Biochemist: A phenylalanine on a target loop lies against both the binder's first strand and its helix. The target is NAC transcription factor 25-like from Cucurbita, and the binder is a 67-residue minibinder.

The target sequence: MDSRNHSLLPVGVRFRPTDPQLLRYLNFKIHGLPYFKGAVLDGDLYGEMEPWEIWLRFGGIAGEHLYFFTKLKRSTNNSGRLSAHINRKVGLANGTWSGENSGSPIFATKTDKQIIGYCKCFRYENIQLPQHHGEWFMHEYSLHQDSIHQVVDSDYVLCRLSKHGRLKRKLPKNLELQQHSKKRITAPRSTIGQDIMSNMTIDQDFNL

The starting binder: SDILSTFEMDVPYDDDDDDDDDDNYIPVDLTLNDDGEIDVEPSRVHSPRVRRRYEEVAEELLERFLQ

Structural biologist: That residue is the target's Phe36. Every structure and change in binding here is computed, not measured. Each mutant is compared with the template, the best design so far.

Biochemist: What does L4T+T6Q do?

Structural biologist: It comes out behind in the prediction. On the binder's first strand, Thr4 trades leucine's packing against target Arg24 for a backbone hydrogen bond to Gln21. Binder Gln6 keeps the backbone pairing with target Arg16 and meets Phe15 and Pro17, but hydrogen-bonds to Tyr25 instead of Gln21. Either mutation could be responsible.

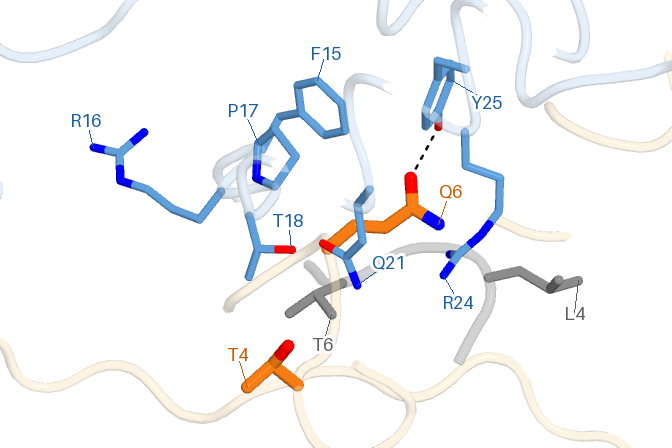
L4T+T6Q near target Arg16, Gln21, Arg24 and Tyr25, with old side chains gray, new ones orange and target residues blue. Dashes in these pictures mark polar contacts in a single prediction; the text goes by what most predictions agree on, which may be fewer bonds.

Biochemist: And E8D+F65E?

Structural biologist: Predicted binding is far weaker, with no reliable placement of the binder. In the template, strand residue Glu8 forms a salt bridge with target Arg16, and helix residue Phe65 rests on target Phe36. Aspartate may be too short for the former, and glutamate too polar for the latter.

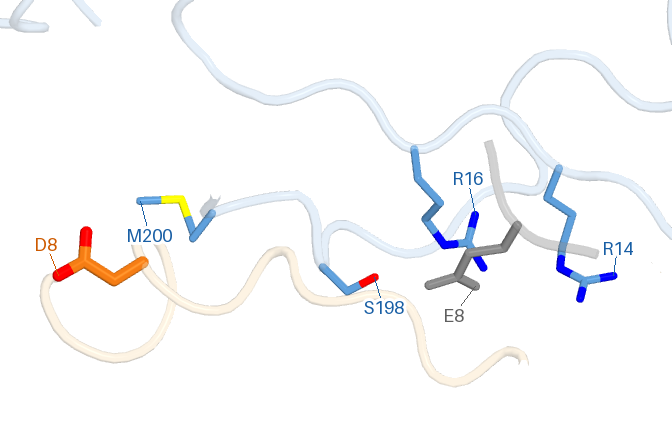
E8D, overlaid on the template's pose, near target Arg14 and Arg16.

Biochemist: How does D10S+V57A fare?

Structural biologist: It is predicted to diminish binding, and its pose is uncertain. The template's Asp10, on the first strand, pairs its charge with target Arg14, while Val57 in the helix contacts target Val13. Removing the charge or shrinking the hydrophobic side chain could each cost something.

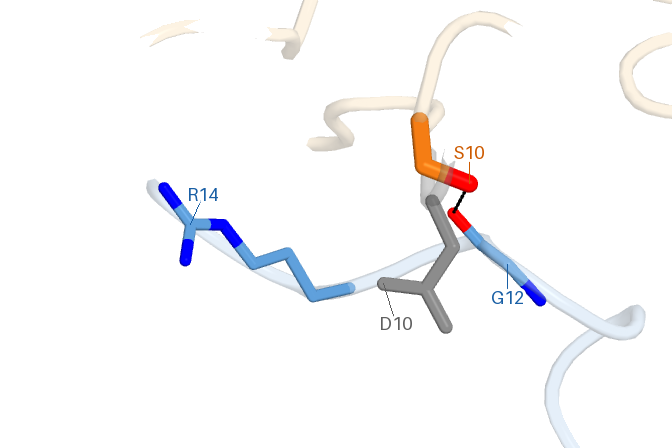
D10S beside target Gly12 and Arg14.

Biochemist: What about D19P+F65W?

Structural biologist: This mutant comes out ahead in the prediction and becomes the template. Where binder Phe65 met target Phe36, Trp65 also reaches target Tyr25 and Tyr35 in a shifted pose. The broader ring plausibly suits this aromatic patch. Binder loop position 19 has no lasting contact either way, though proline might contribute by stiffening the loop.

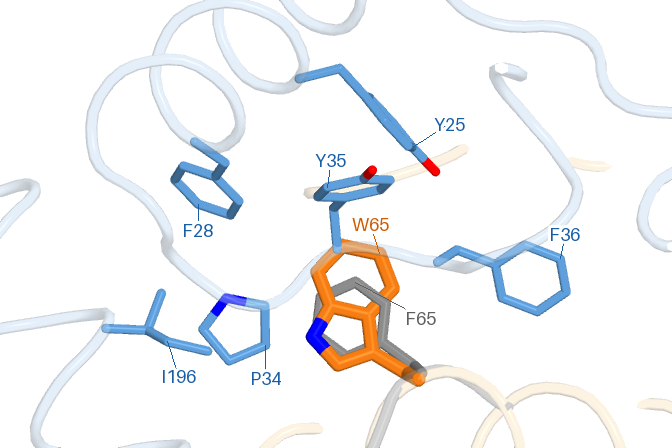
F65W among target Tyr25, Tyr35 and Phe36, with the old binder overlaid on the new pose.

Biochemist: What happens with D23N+Y25F?

Structural biologist: Predicted binding is about the same, so the template stays. The binder's own Tyr25, on its second strand, hydrogen-bonds to target Arg14 and lies against Arg14, Arg169 and Pro172. Phenylalanine retains only the Arg14 packing, and binder loop position 23 loses a glancing contact with Pro172. Those contacts may be dispensable, or offset as binder Trp65 gains target Pro34.

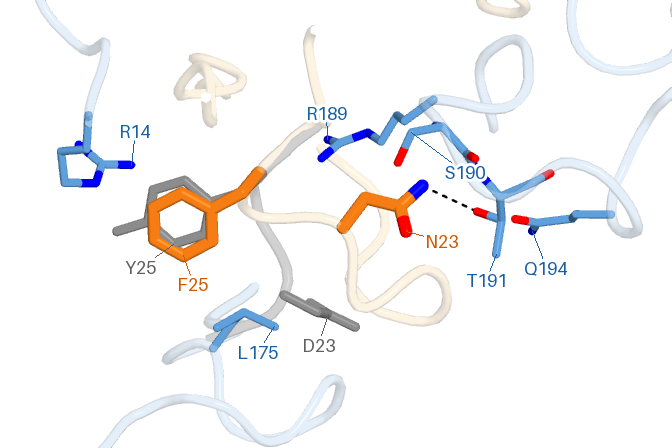
D23N+Y25F near target Arg14, Leu175 and Arg189, with the old binder overlaid on the new pose.

Biochemist: And L4Y+F7E?

Structural biologist: It falls far behind in the prediction, and no dependable pose emerges. The template's Leu4 leans on target Arg24, while Phe7, on the same strand, nestles among target Leu9, Val13, Arg14, Phe15 and Phe36. A charge in that largely hydrophobic pocket is the likely problem, although the mutations are not separated.

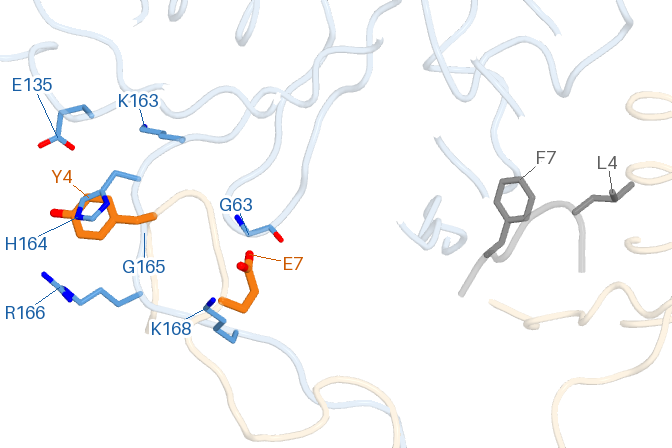
L4Y+F7E, overlaid on the template's pose, with target Glu135, Lys163, His164 and Arg166.

Biochemist: Where does N33Q+A58L land?

Structural biologist: Far behind the template in the prediction. Binder position 33, on the second strand, goes from no steady contact to grazing target Arg184, and helix position 58 has none before or after. The pose moves, with binder Thr6 losing a backbone hydrogen bond to target Gln21 and binder Ile38 meeting target Ile185. The contacts do not explain so large a drop.

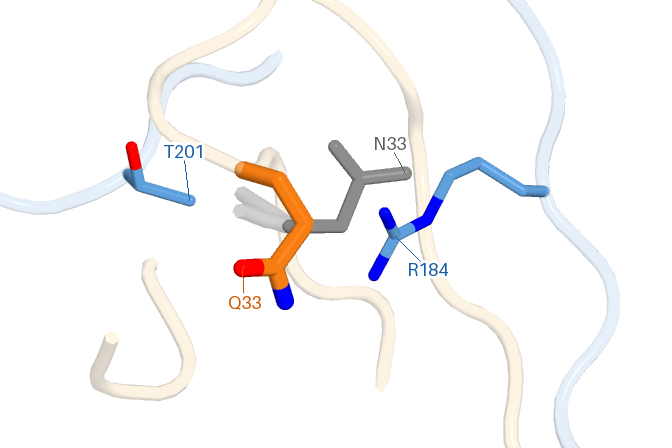
N33Q with target Arg184 and Thr201.

Biochemist: What does D22P+R64L do?

Structural biologist: It is predicted to boost binding, and both mutations are carried forward. In the helix, Leu64 gives up arginine's hydrogen bond to the backbone of target Leu8 but still contacts Leu8, Leu9 and Phe36. Leucine may match these nonpolar neighbours better. Binder loop position 22 stays clear of steady contact, and first-strand hydrogen bonds rearrange, so the credit cannot be assigned.

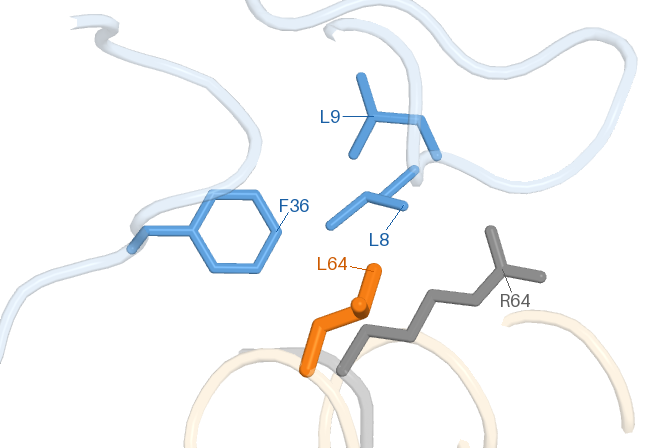
R64L beside target Leu8, Leu9 and Phe36, with the old binder overlaid on the new pose.

Biochemist: How about D2E+L4M?

Structural biologist: Predicted binding is weaker. Binder Glu2 forms a salt bridge with target Arg24, which aspartate only brushed, and Met4 exchanges a backbone hydrogen bond to target Tyr25 for contact with Phe28. However, binder Thr6, Asp10 and Arg53 lose hydrogen bonds to the target backbone as the pose shifts, which may outweigh the gains.

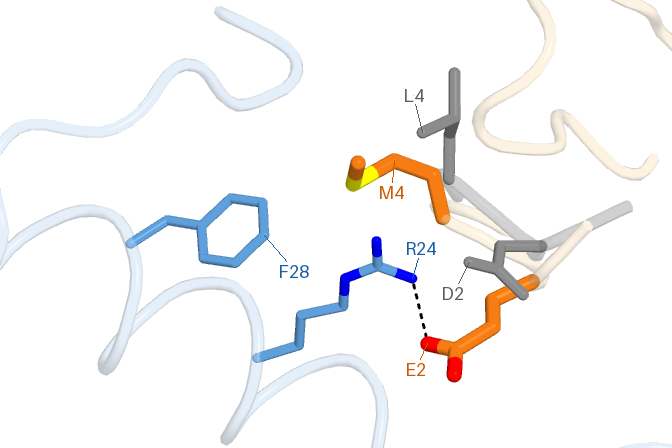
D2E+L4M near target Arg24 and Phe28, with the old binder overlaid on the new pose.

Biochemist: And L4M+P27I?

Structural biologist: It comes out about level in the prediction, leaving the template in place. Binder Met4 lies against target Arg24 and Phe28 instead of bonding to Tyr25. On the second strand, Ile27 loses proline's contact with target Arg169. The binder sits differently altogether, making these local trades hard to interpret.

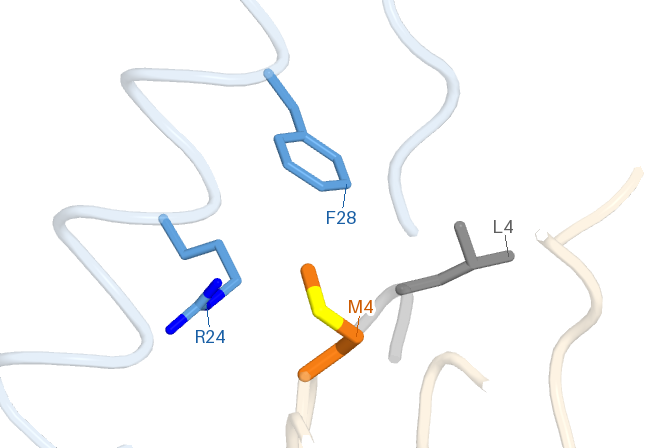
L4M beside target Arg24 and Phe28, with the old binder overlaid on the new pose.

Biochemist: What about P27I+D34E?

Structural biologist: Predicted binding is stronger, making this the template. Binder position 27 now moves from target Arg169 to Pro172, a reasonable nonpolar partner for isoleucine. Binder Glu8 gains a salt bridge with Arg169, though some first-strand hydrogen bonds go. Loop position 34 has no persistent contact with either side chain. Since P27I gives no gain alongside L4M, its effect may depend on its partner.

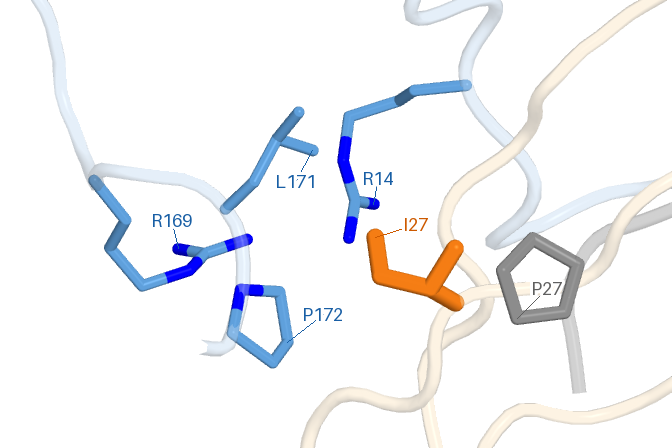
P27I among target Arg14, Arg169, Leu171 and Pro172.

Biochemist: How does L4M+P12L fare?

Structural biologist: It is predicted to diminish binding greatly. Binder Met4 adds target Tyr25, Phe28 and Tyr35 to leucine's Arg24 contact, but binder Thr6, Glu8 and Tyr25 lose packing against target Arg16, Arg14 and Arg169, respectively. Binder loop position 12 makes no steady contact either way, so its proline may matter for shaping the chain.

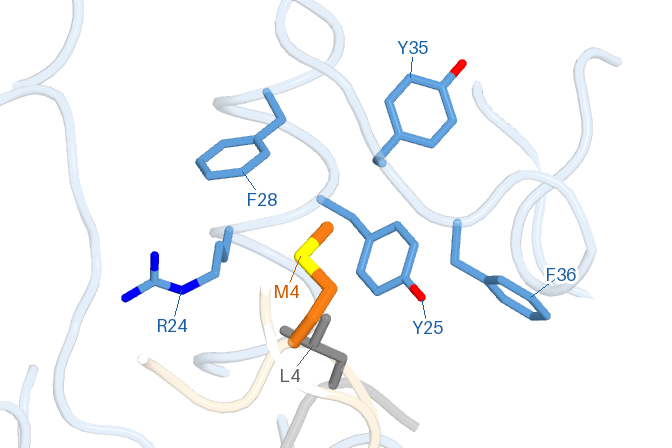
L4M among target Arg24, Tyr25, Phe28 and Tyr35, with the old binder overlaid on the new pose.

Biochemist: And I38L+W65F?

Structural biologist: Predicted binding hardly changes, and neither mutation is kept. On the third strand, Leu38 loses isoleucine's backbone pairing with target Ile185 and only skims Ser190, Ile192 and Ile196. Binder Phe65 keeps target Phe36 but swaps Pro34 and Tyr35 for Ile196. New packing by binder Leu4 and Leu32 on Ile196 may compensate.

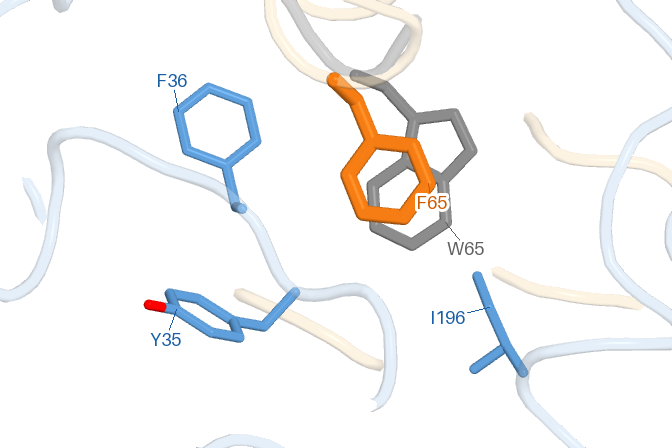
W65F near target Tyr35, Phe36 and Ile196, with the old binder overlaid on the new pose.

Biochemist: What happens with L4W+L32Y?

Structural biologist: The prediction is roughly a tie, so the template stands. Binder Trp4 extends beyond target Arg24 to Tyr25, Phe28 and Tyr35. Second-strand position 32 exchanges a faint contact with target Met197 for faint ones with Arg24 and Phe28. More contact at position 4 again brings no evident benefit.

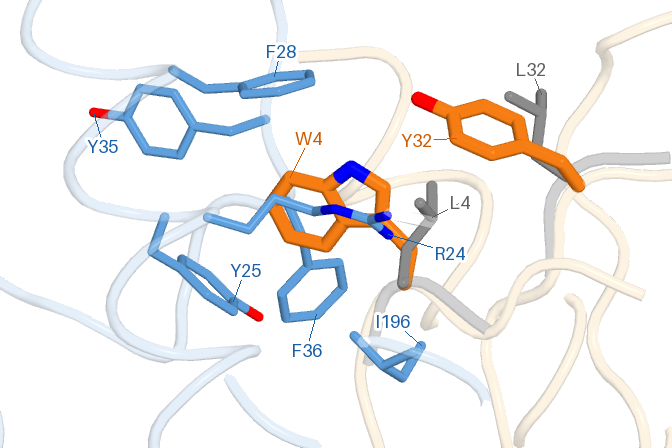
L4W+L32Y near target Arg24, Tyr25, Phe28 and Tyr35, with the old binder overlaid on the new pose.

Biochemist: What does T6E+W65F do?

Structural biologist: It comes out far behind in the prediction. Binder Glu6 keeps the backbone pairing with target Arg16 but loses threonine's packing there and its hydrogen bonds to Gln21. Phe65 contacts target Phe36 and Ile192, giving up Pro34 and Tyr35. Because W65F is tolerated alongside I38L, T6E is the likelier cause.

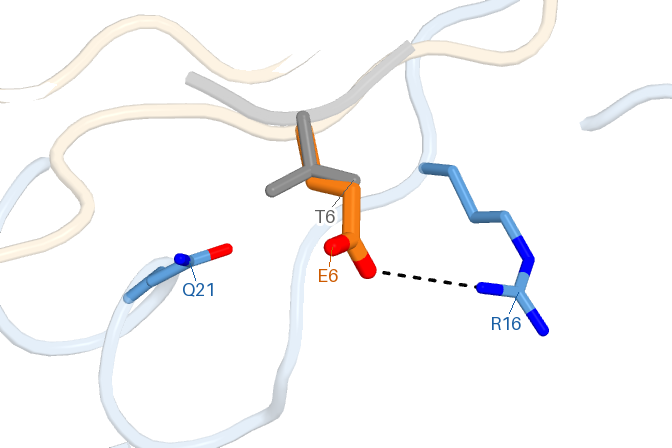
T6E beside target Arg16 and Gln21.

Biochemist: And S5V+L62E?

Structural biologist: Predicted binding is much weaker. On the first strand, Val5 replaces serine's hydrogen bond to target Tyr25 with packing against Phe15, Tyr25 and Phe36. In the helix, Glu62 loses leucine's contacts with target Lys183 and Ile185. The binder adopts a different pose, and either loss could underlie the drop.

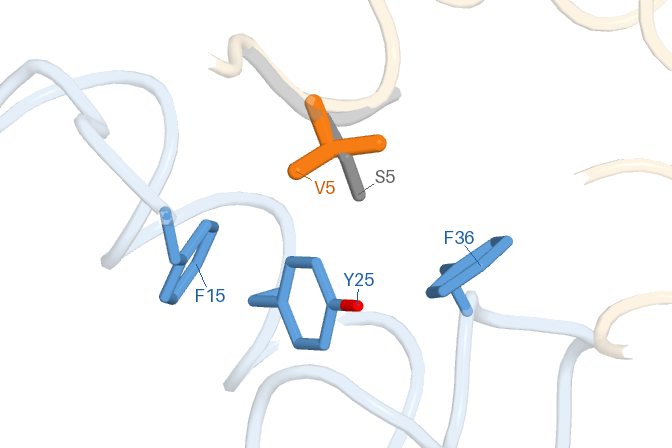
S5V among target Phe15, Tyr25 and Phe36, with the old binder overlaid on the new pose.

Biochemist: Which design is best overall?

Structural biologist: The one carrying D19P+D22P+P27I+D34E+R64L+F65W. It comes out far ahead of the start in the prediction, with a confidently modelled interface.

Its sequence: SDILSTFEMDVPYDDDDDPDDPDNYIIVDLTLNEDGEIDVEPSRVHSPRVRRRYEEVAEELLELWLQ

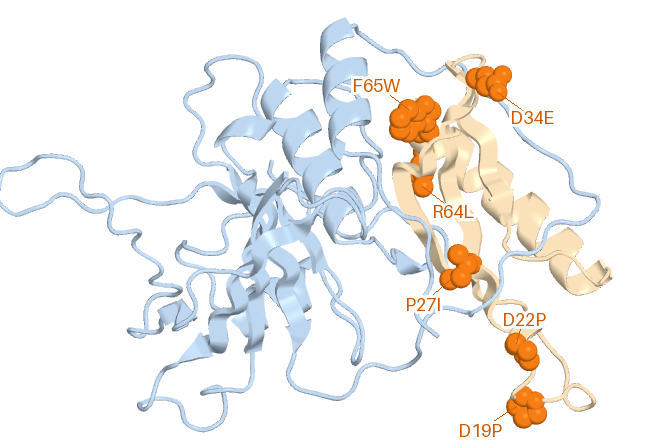
The final complex, with the target pale blue, the binder pale orange and side chains that differ from the start as orange spheres.

Biochemist: So what does this target want from a binder?

Structural biologist: The predictions favor a strand that pairs with the backbone of target Gly12, Arg14 and Arg16. It carries small hydroxyl side chains at positions 5 and 6 for target Tyr25 and Gln21, Phe7 for the hydrophobic pocket, and acidic Glu8 and Asp10 for the arginines. Another binder strand pairs with target Ile185 and Ala187, offering acids to Lys182 and Arg184.

They also favor nonpolar side chains nearby: binder Leu64 and Trp65 around target Phe36, Leu62 against target Ile185, and Ile27 against target Pro172. Prolines in the binder's long loop may help.

The predictions argue against acids at binder positions 6, 7, 62 and 65, trimming Glu8 or Asp10, and enlarging position 4 merely to add contact. Since the mutations all come in pairs, each single-position preference remains an inference.